Interviewer: The target is the recombination, repair and ssDNA binding protein UvsY: MSRAITVKVATPKVIKALETKLATIKTDYANQEKNEAKYQKDFEKYRKALADYAIANIKKATNIRTNHRSWNNSLNIDFDVDTSGADFPAEPQREFEQLHAHTYKEIVEDITNALTILKMTDEETVNASTMKQIARYL

The starting minibinder is: GKKVISIDFPEYNLSAKARQLSENIVELDIFHKGELIVTLHGEKDGDDRKAIARFPDSDEEKEGSFDDFLFDEEKNVVFFDKKFPLN

The two are predicted to dock like this:
């Protein structure tokens, strides 16, 4: 079945939809930075909780070993810890979509360029080629 | 399941002290916040290396391992019958 069940869409409606999408993407990207910062803080807490758990349960650990890191002359301790316990720390997850700055810039540019073109045209409806290029943003 | 947990000194209030018991035997005490949590008892037998983990207040022993450490002369610590750096 073709996606060419194409309803002609009025140019002003497409402009409004793209403007709304652009504002949403900018807001989500700004919130993404805050959400990413919180995730990083939660992840640091998780790393500390893992260390605390491992130390508290060191008698249950296996394969306990030390390593020397020559590049900064430091020591570490490694051990294998059973993760099935109910009190094993939960790993935080990103509960938001991640956009890399480069990808964000591309999306903003694409939508901005499309808006420029659509605002310059006299066409009452958006042509199929343009719709194909912007459909993923609607 | 099992997960490898790696903890860096001194990031988590870990410290260590080494001692050499004989030409072929070293022990490494590992402390958390100044309290002993595990001792690695390492033995060298020719080219073979083996370690046993011992715990305070427990008779149970676990398998472990350790690396030999060599440093330059200014900060060197050598595992086994050599200098020990660990602060």

Designer: All structures here are computed, as is every verdict on whether binding rises, falls or holds; nothing is measured.

Interviewer: What does F55->W in the binder do to binding?

Designer: Predicted binding weakens, so the starting design remains our reference. F55 sits in a loop against target I58, K59 and I64. Tryptophan touches the same three, so the contacts don't explain the drop, though its larger ring may fit less comfortably.

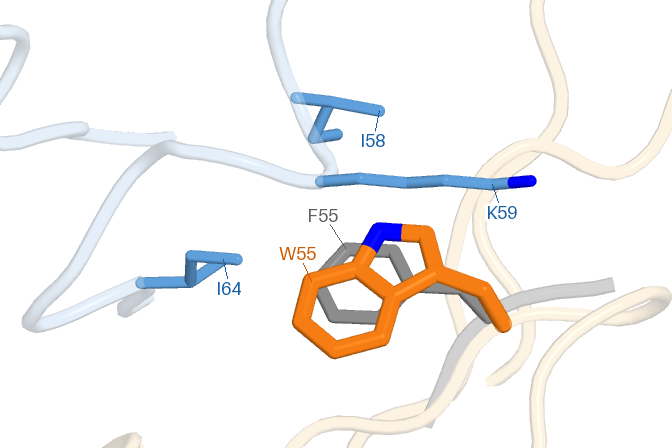
F55->W beside target I58, K59 and I64, with the old side chain gray, the new one orange and target residues blue. In every panel, a dashed line is a polar contact in that particular model; only those that persist from model to model count as bonds in the text.

Interviewer: Where does I7->W stand against the reference?

Designer: Far behind, in the prediction. I7, on the binder's first strand, rests against target A51, I55 and F79 and makes a backbone hydrogen bond with I77. The variant has no reliable modelled placement. I infer that tryptophan is too bulky for this spot between the target's helix and strand.

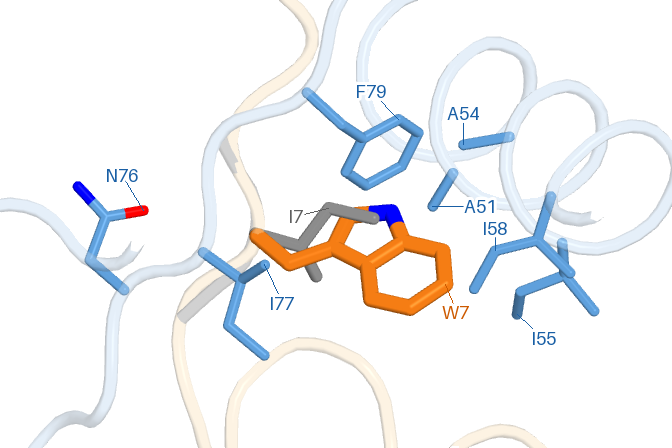
I7->W among target A51, I55, I77 and F79.

Interviewer: Is F9->Y + Y12->W + F55->Y + F69->L worth synthesizing for tighter binding?

Designer: No, it is predicted to bind far worse. All four are loop positions. In the reference, F9 lies against target L75, N76 and I77, Y12 against K48 and A51, F55 against the I58 patch, and F69 against H68 and L75. The variant's pose is too uncertain to show which edit hurts.

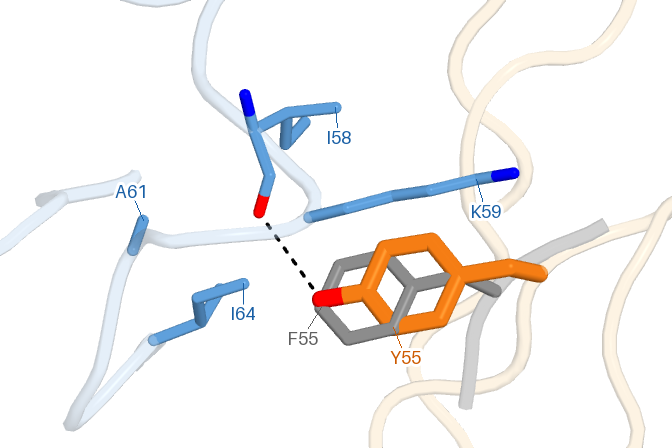
F55->Y beside target I58, K59, A61 and I64.

Interviewer: Is the binder worse after F9->M + Y12->R + L28->E + L70->F?

Designer: Yes, much worse by prediction, with no dependable pose. Two interface rings disappear, and the third strand's L28, which touches target T66, becomes charged. Loop residue L70 has no steady contact to lose. Reduced nonpolar packing is a plausible cause, but the edits aren't separated.

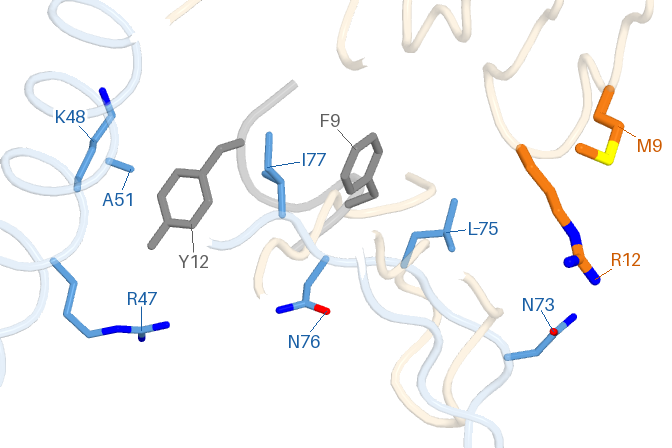
F9->M and Y12->R, laid onto the reference pose, near target R47, K48, A51, L75 and I77.

Interviewer: Does F69->I bind less or more avidly?

Designer: About equally, as modelled, and the reference stays. Isoleucine gives up the ring's contacts with target H68 and L75 and finds no steady replacement, suggesting that this packing contributes little.

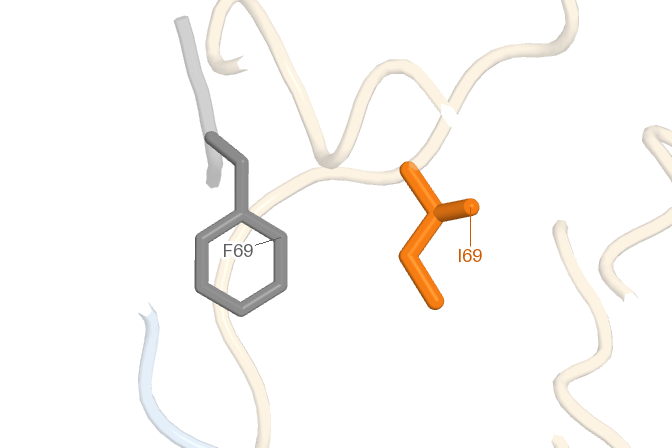
F69->I with the old binder laid onto the new pose, and no target residue close enough to draw.

Interviewer: What is the consequence of I7->L?

Designer: Predicted binding strengthens, and this becomes the reference. Leucine keeps the contacts with target A51, I55, F79 and I77 and adds a hydrogen bond from its backbone to N76. Binder K3 now touches target L50, and binder Y12 hydrogen-bonds to R47, while binder V4 leaves target D78. Leucine has isoleucine's size but branches farther from the backbone, which may seat the strand better.

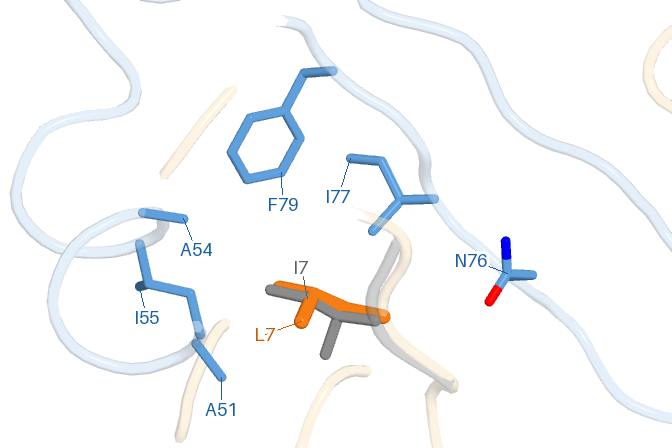
I7->L among target A51, I55, N76, I77 and F79.

Interviewer: Where does I5->L + F55->T + D67->I + F71->W stand?

Designer: Behind the reference, as computed. On the first strand, L5 preserves I5's contacts with target L50, A54, V81 and F79. In the loops, I67 only brushes the target, as D67 does, and neither residue at 71 makes steady contact. Little T55 grazes target I58 and K59 and loses I64. That lost coverage is my suspect, though it isn't isolated.

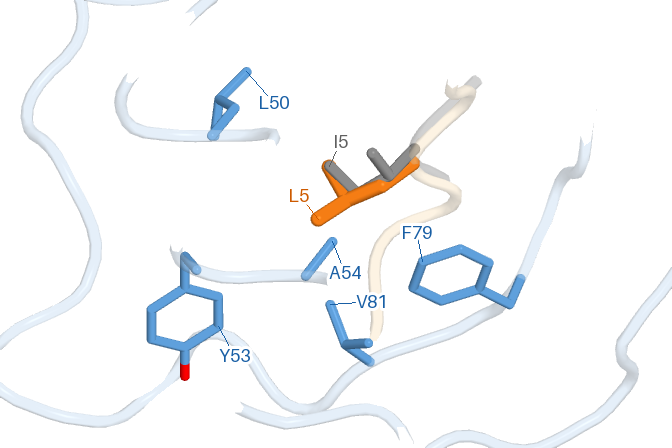
I5->L beside target L50, A54, F79 and V81.

Interviewer: Is K2->S worth making?

Designer: No, it is expected to bind worse. K2, early in the first strand, hydrogen-bonds to target T62. Serine loses that bond and only skims target V81, D82 and T83, while binder K3 leaves target L50. Serine is probably too short to reach T62.

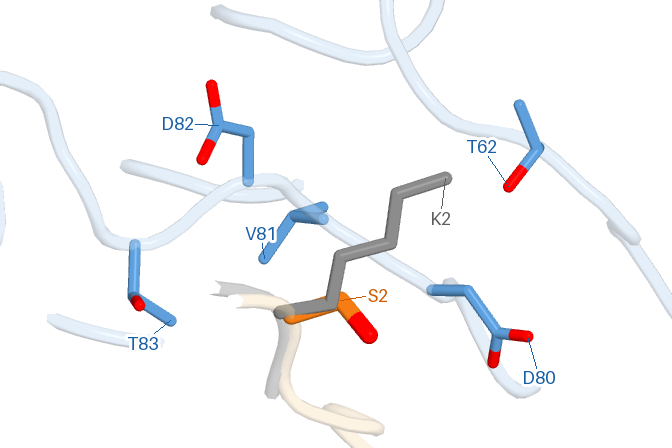
K2->S near target T62, V81, D82 and T83.

Interviewer: Does L7->F make a worse binder?

Designer: Yes, far worse in the prediction. The ring keeps target A51 and F79 and packs against A54 and I77, but loses I55 and the N76 hydrogen bond. Binder I5 also loses target A54. As with tryptophan, the site seems to accommodate an aromatic ring poorly.

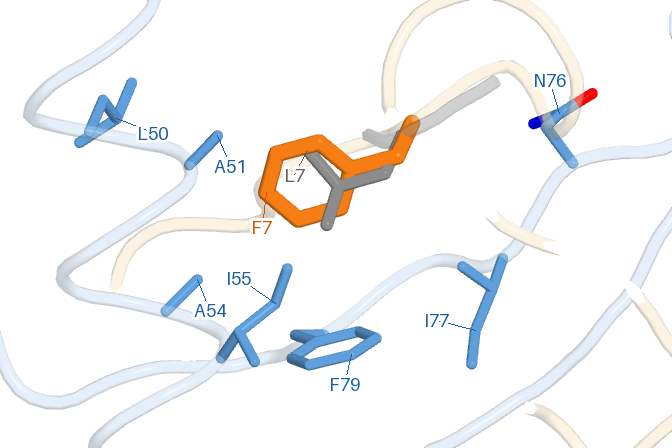
L7->F among target A51, A54, I55, I77 and F79.

Interviewer: Does V38->E bind less or more avidly?

Designer: Less avidly, by prediction. This fourth-strand position touches target I58 either way, but nearby binder L40 loses target I64. Placing a charge against a nonpolar surface probably costs hydration without supplying a partner.

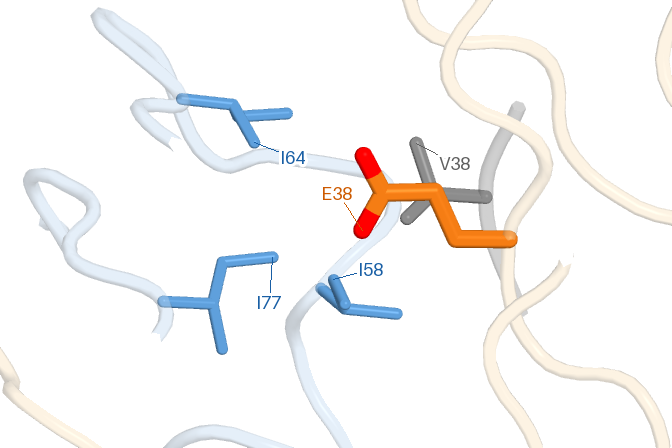
V38->E near target I58, I64 and I77.

Interviewer: What does K3->I do?

Designer: Predicted binding is about unchanged, so it isn't carried forward. This first-strand position keeps its contact with target L50 and backbone bond to V81, and isoleucine adds T83 and F88. Extra contacts don't necessarily improve a design.

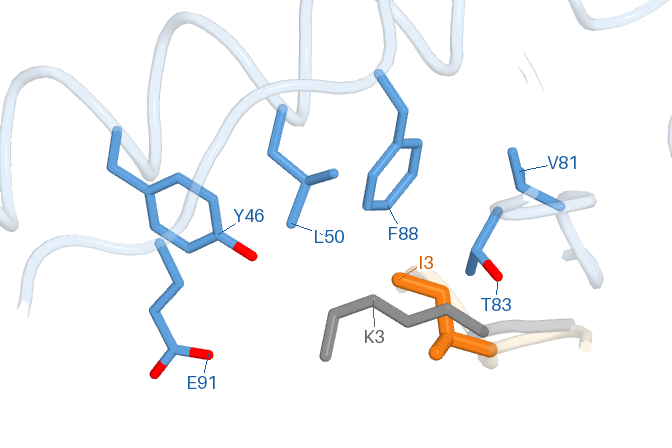
K3->I near target L50, V81, T83 and F88.

Interviewer: Where does K3->L + D68->A + L70->P + F84->N stand?

Designer: Ahead, as modelled, and all four edits enter the reference. L3 keeps lysine's contacts with target L50 and V81. Among the loop positions, none previously in steady contact, A68 brushes target T66 through H68, P70 rests on H68, and N84 stays away.

Elsewhere, binder D67 gains a backbone bond with target T66, binder L14 reaches I55, and binder L28 reaches L75, although binder E11 loses its salt bridge to R47. Proline may steady the loop beside the target strand, but no single edit can take the credit.

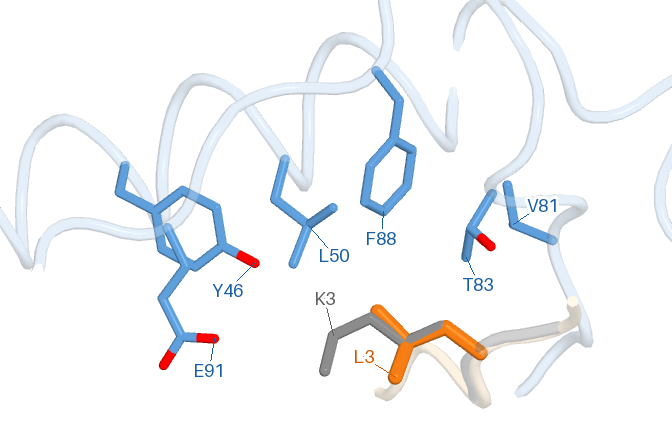
K3->L near target L50, V81, T83 and F88.

Interviewer: Would L14->F + D57->E + S65->N + P70->F be worth synthesizing?

Designer: No, predicted binding is weaker. On the second strand, F14 keeps target I55 and adds I77. However, S65 on the sixth strand pairs its backbone with target I64 and T66, and N65 keeps only I64. In the loops, F70 loses target H68, and E57 loses a faint touch on K59. Binder D8 and E11 regain salt bridges, but these apparently don't offset the reduced pairing and packing.

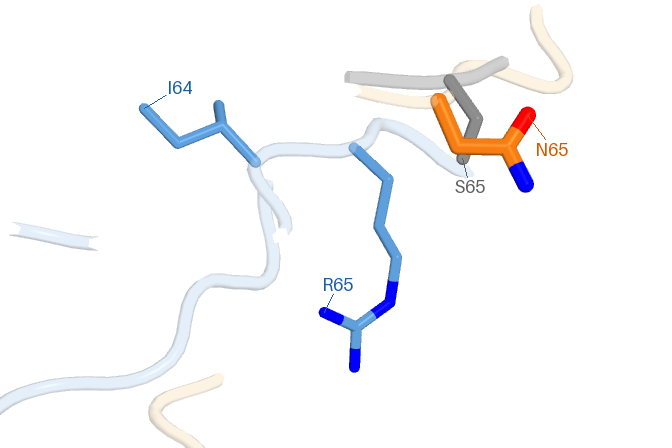
S65->N beside target I64 and R65.

Interviewer: Is the binder worse with K2->R + E11->D + Y12->M + F55->Y?

Designer: Yes, it is predicted to be much worse. R2 trades target T62 for D80, V81 and D82. In the loop, D11 loses a light touch on target R47, while M12 keeps A51 but loses K48 and tyrosine's hydrogen bond to R47. Y55 hydrogen-bonds to the backbone of target I58 instead of packing against that residue. Several anchors change together, so blame is uncertain.

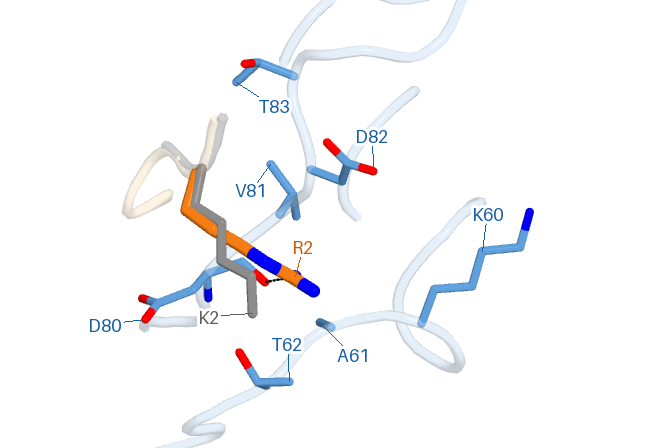
K2->R near target T62, D80, V81 and D82.

Interviewer: Does L14->H bind less or more avidly?

Designer: Far less avidly, as computed, with no trustworthy placement. L14 lies against target I55, and a polar ring probably suits that nonpolar contact badly. It could also disturb the binder's own fold.

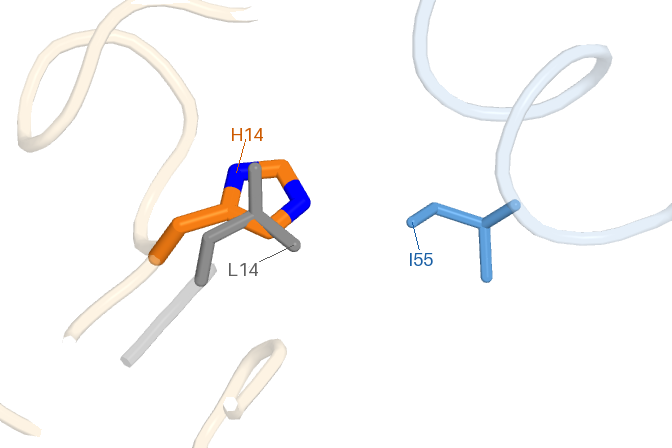
L14->H beside target I55.

Interviewer: What follows from L7->V + D57->L + E63->D + S65->M?

Designer: Predicted binding falls sharply, and the pose is unresolved. Valine may underfill leucine's site at target A51, I55 and F79, and methionine may disturb the backbone pairing with target I64 and T66. Binder D57 and E63 make only glancing contacts in the reference. These remain guesses about a combined change.

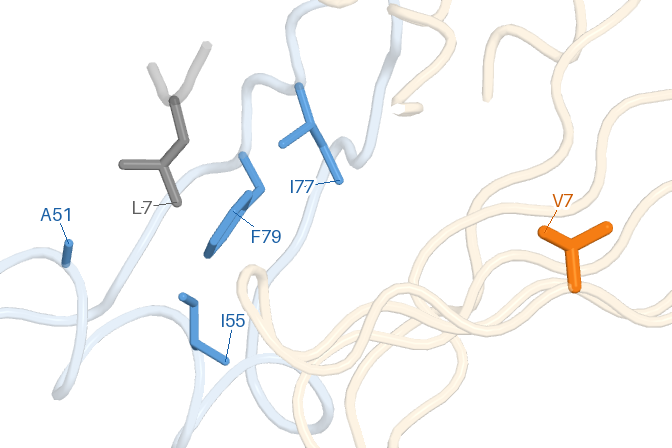
L7->V, laid onto the reference pose, near target A51, I55, I77 and F79.

Interviewer: Where does Y12->V + H32->Y + L40->Y + F55->W stand?

Designer: Far behind in the prediction, without a credible pose. Valine cannot make Y12's side-chain hydrogen bond to target R47. The other edits enlarge third-strand H32 against target I55, fourth-strand L40 against I64 and T66, and F55 against I58, K59 and I64. Crowding is plausible, but only F55->W has also been assessed alone, where it is unfavorable.

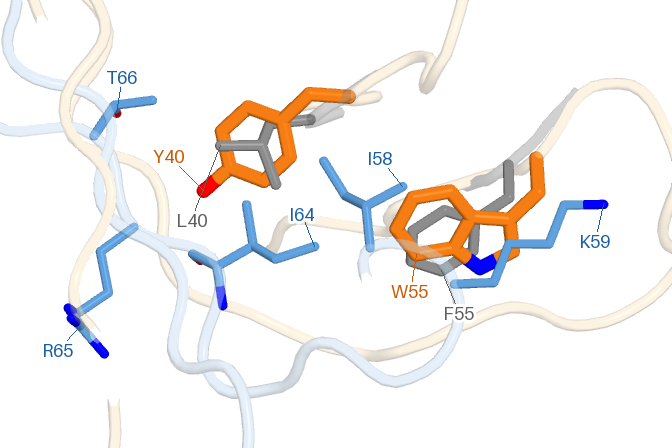
L40->Y and F55->W near target I58, K59, I64, R65 and T66.

Interviewer: Which design is best overall?

Designer: The one carrying K3->L + I7->L + D68->A + L70->P + F84->N. It is predicted to bind far better than the start, with a confidently modelled interface.

Its sequence is: GKLVISLDFPEYNLSAKARQLSENIVELDIFHKGELIVTLHGEKDGDDRKAIARFPDSDEEKEGSFDAFPFDEEKNVVFFDKKNPLN

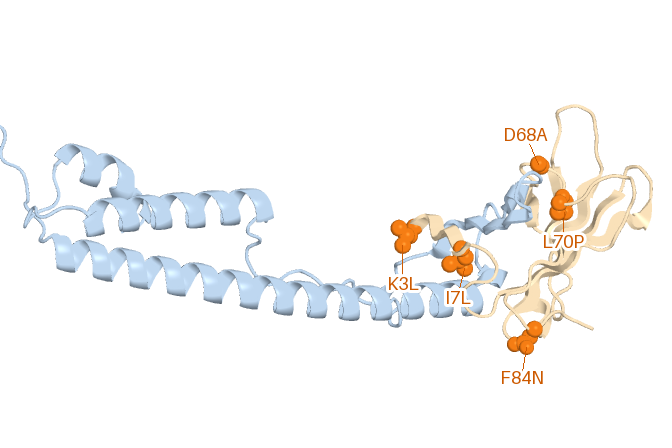
The whole final complex, with the target pale blue, the binder pale orange and side chains that differ from the start as orange spheres.

Interviewer: What does this target want from a binder?

Designer: The predictions favor backbone pairing along two stretches: binder residues 1 to 9 with target L75 to T83, and binder S65 and D67 with target I64 and T66. Nonpolar side chains fill in between. Binder I5 and L7 sit between the target's helix and strand, with leucine the best residue tried at 7. Binder L14 covers target I55, while V38 and F55 cover I58. Binder F9 on target L75 and I77, Y12 on R47, K48 and A51, and P70 on H68 belong to the best design, though none is tested alone. Lysine at binder position 2 supplies the reach to target T62, while positions 3 and 69 are more forgiving.

The predictions discourage aromatic rings at binder position 7, tryptophan at 55, serine at 2, histidine at 14 and a negative charge at 38. They favor a close nonpolar fit over extra bulk.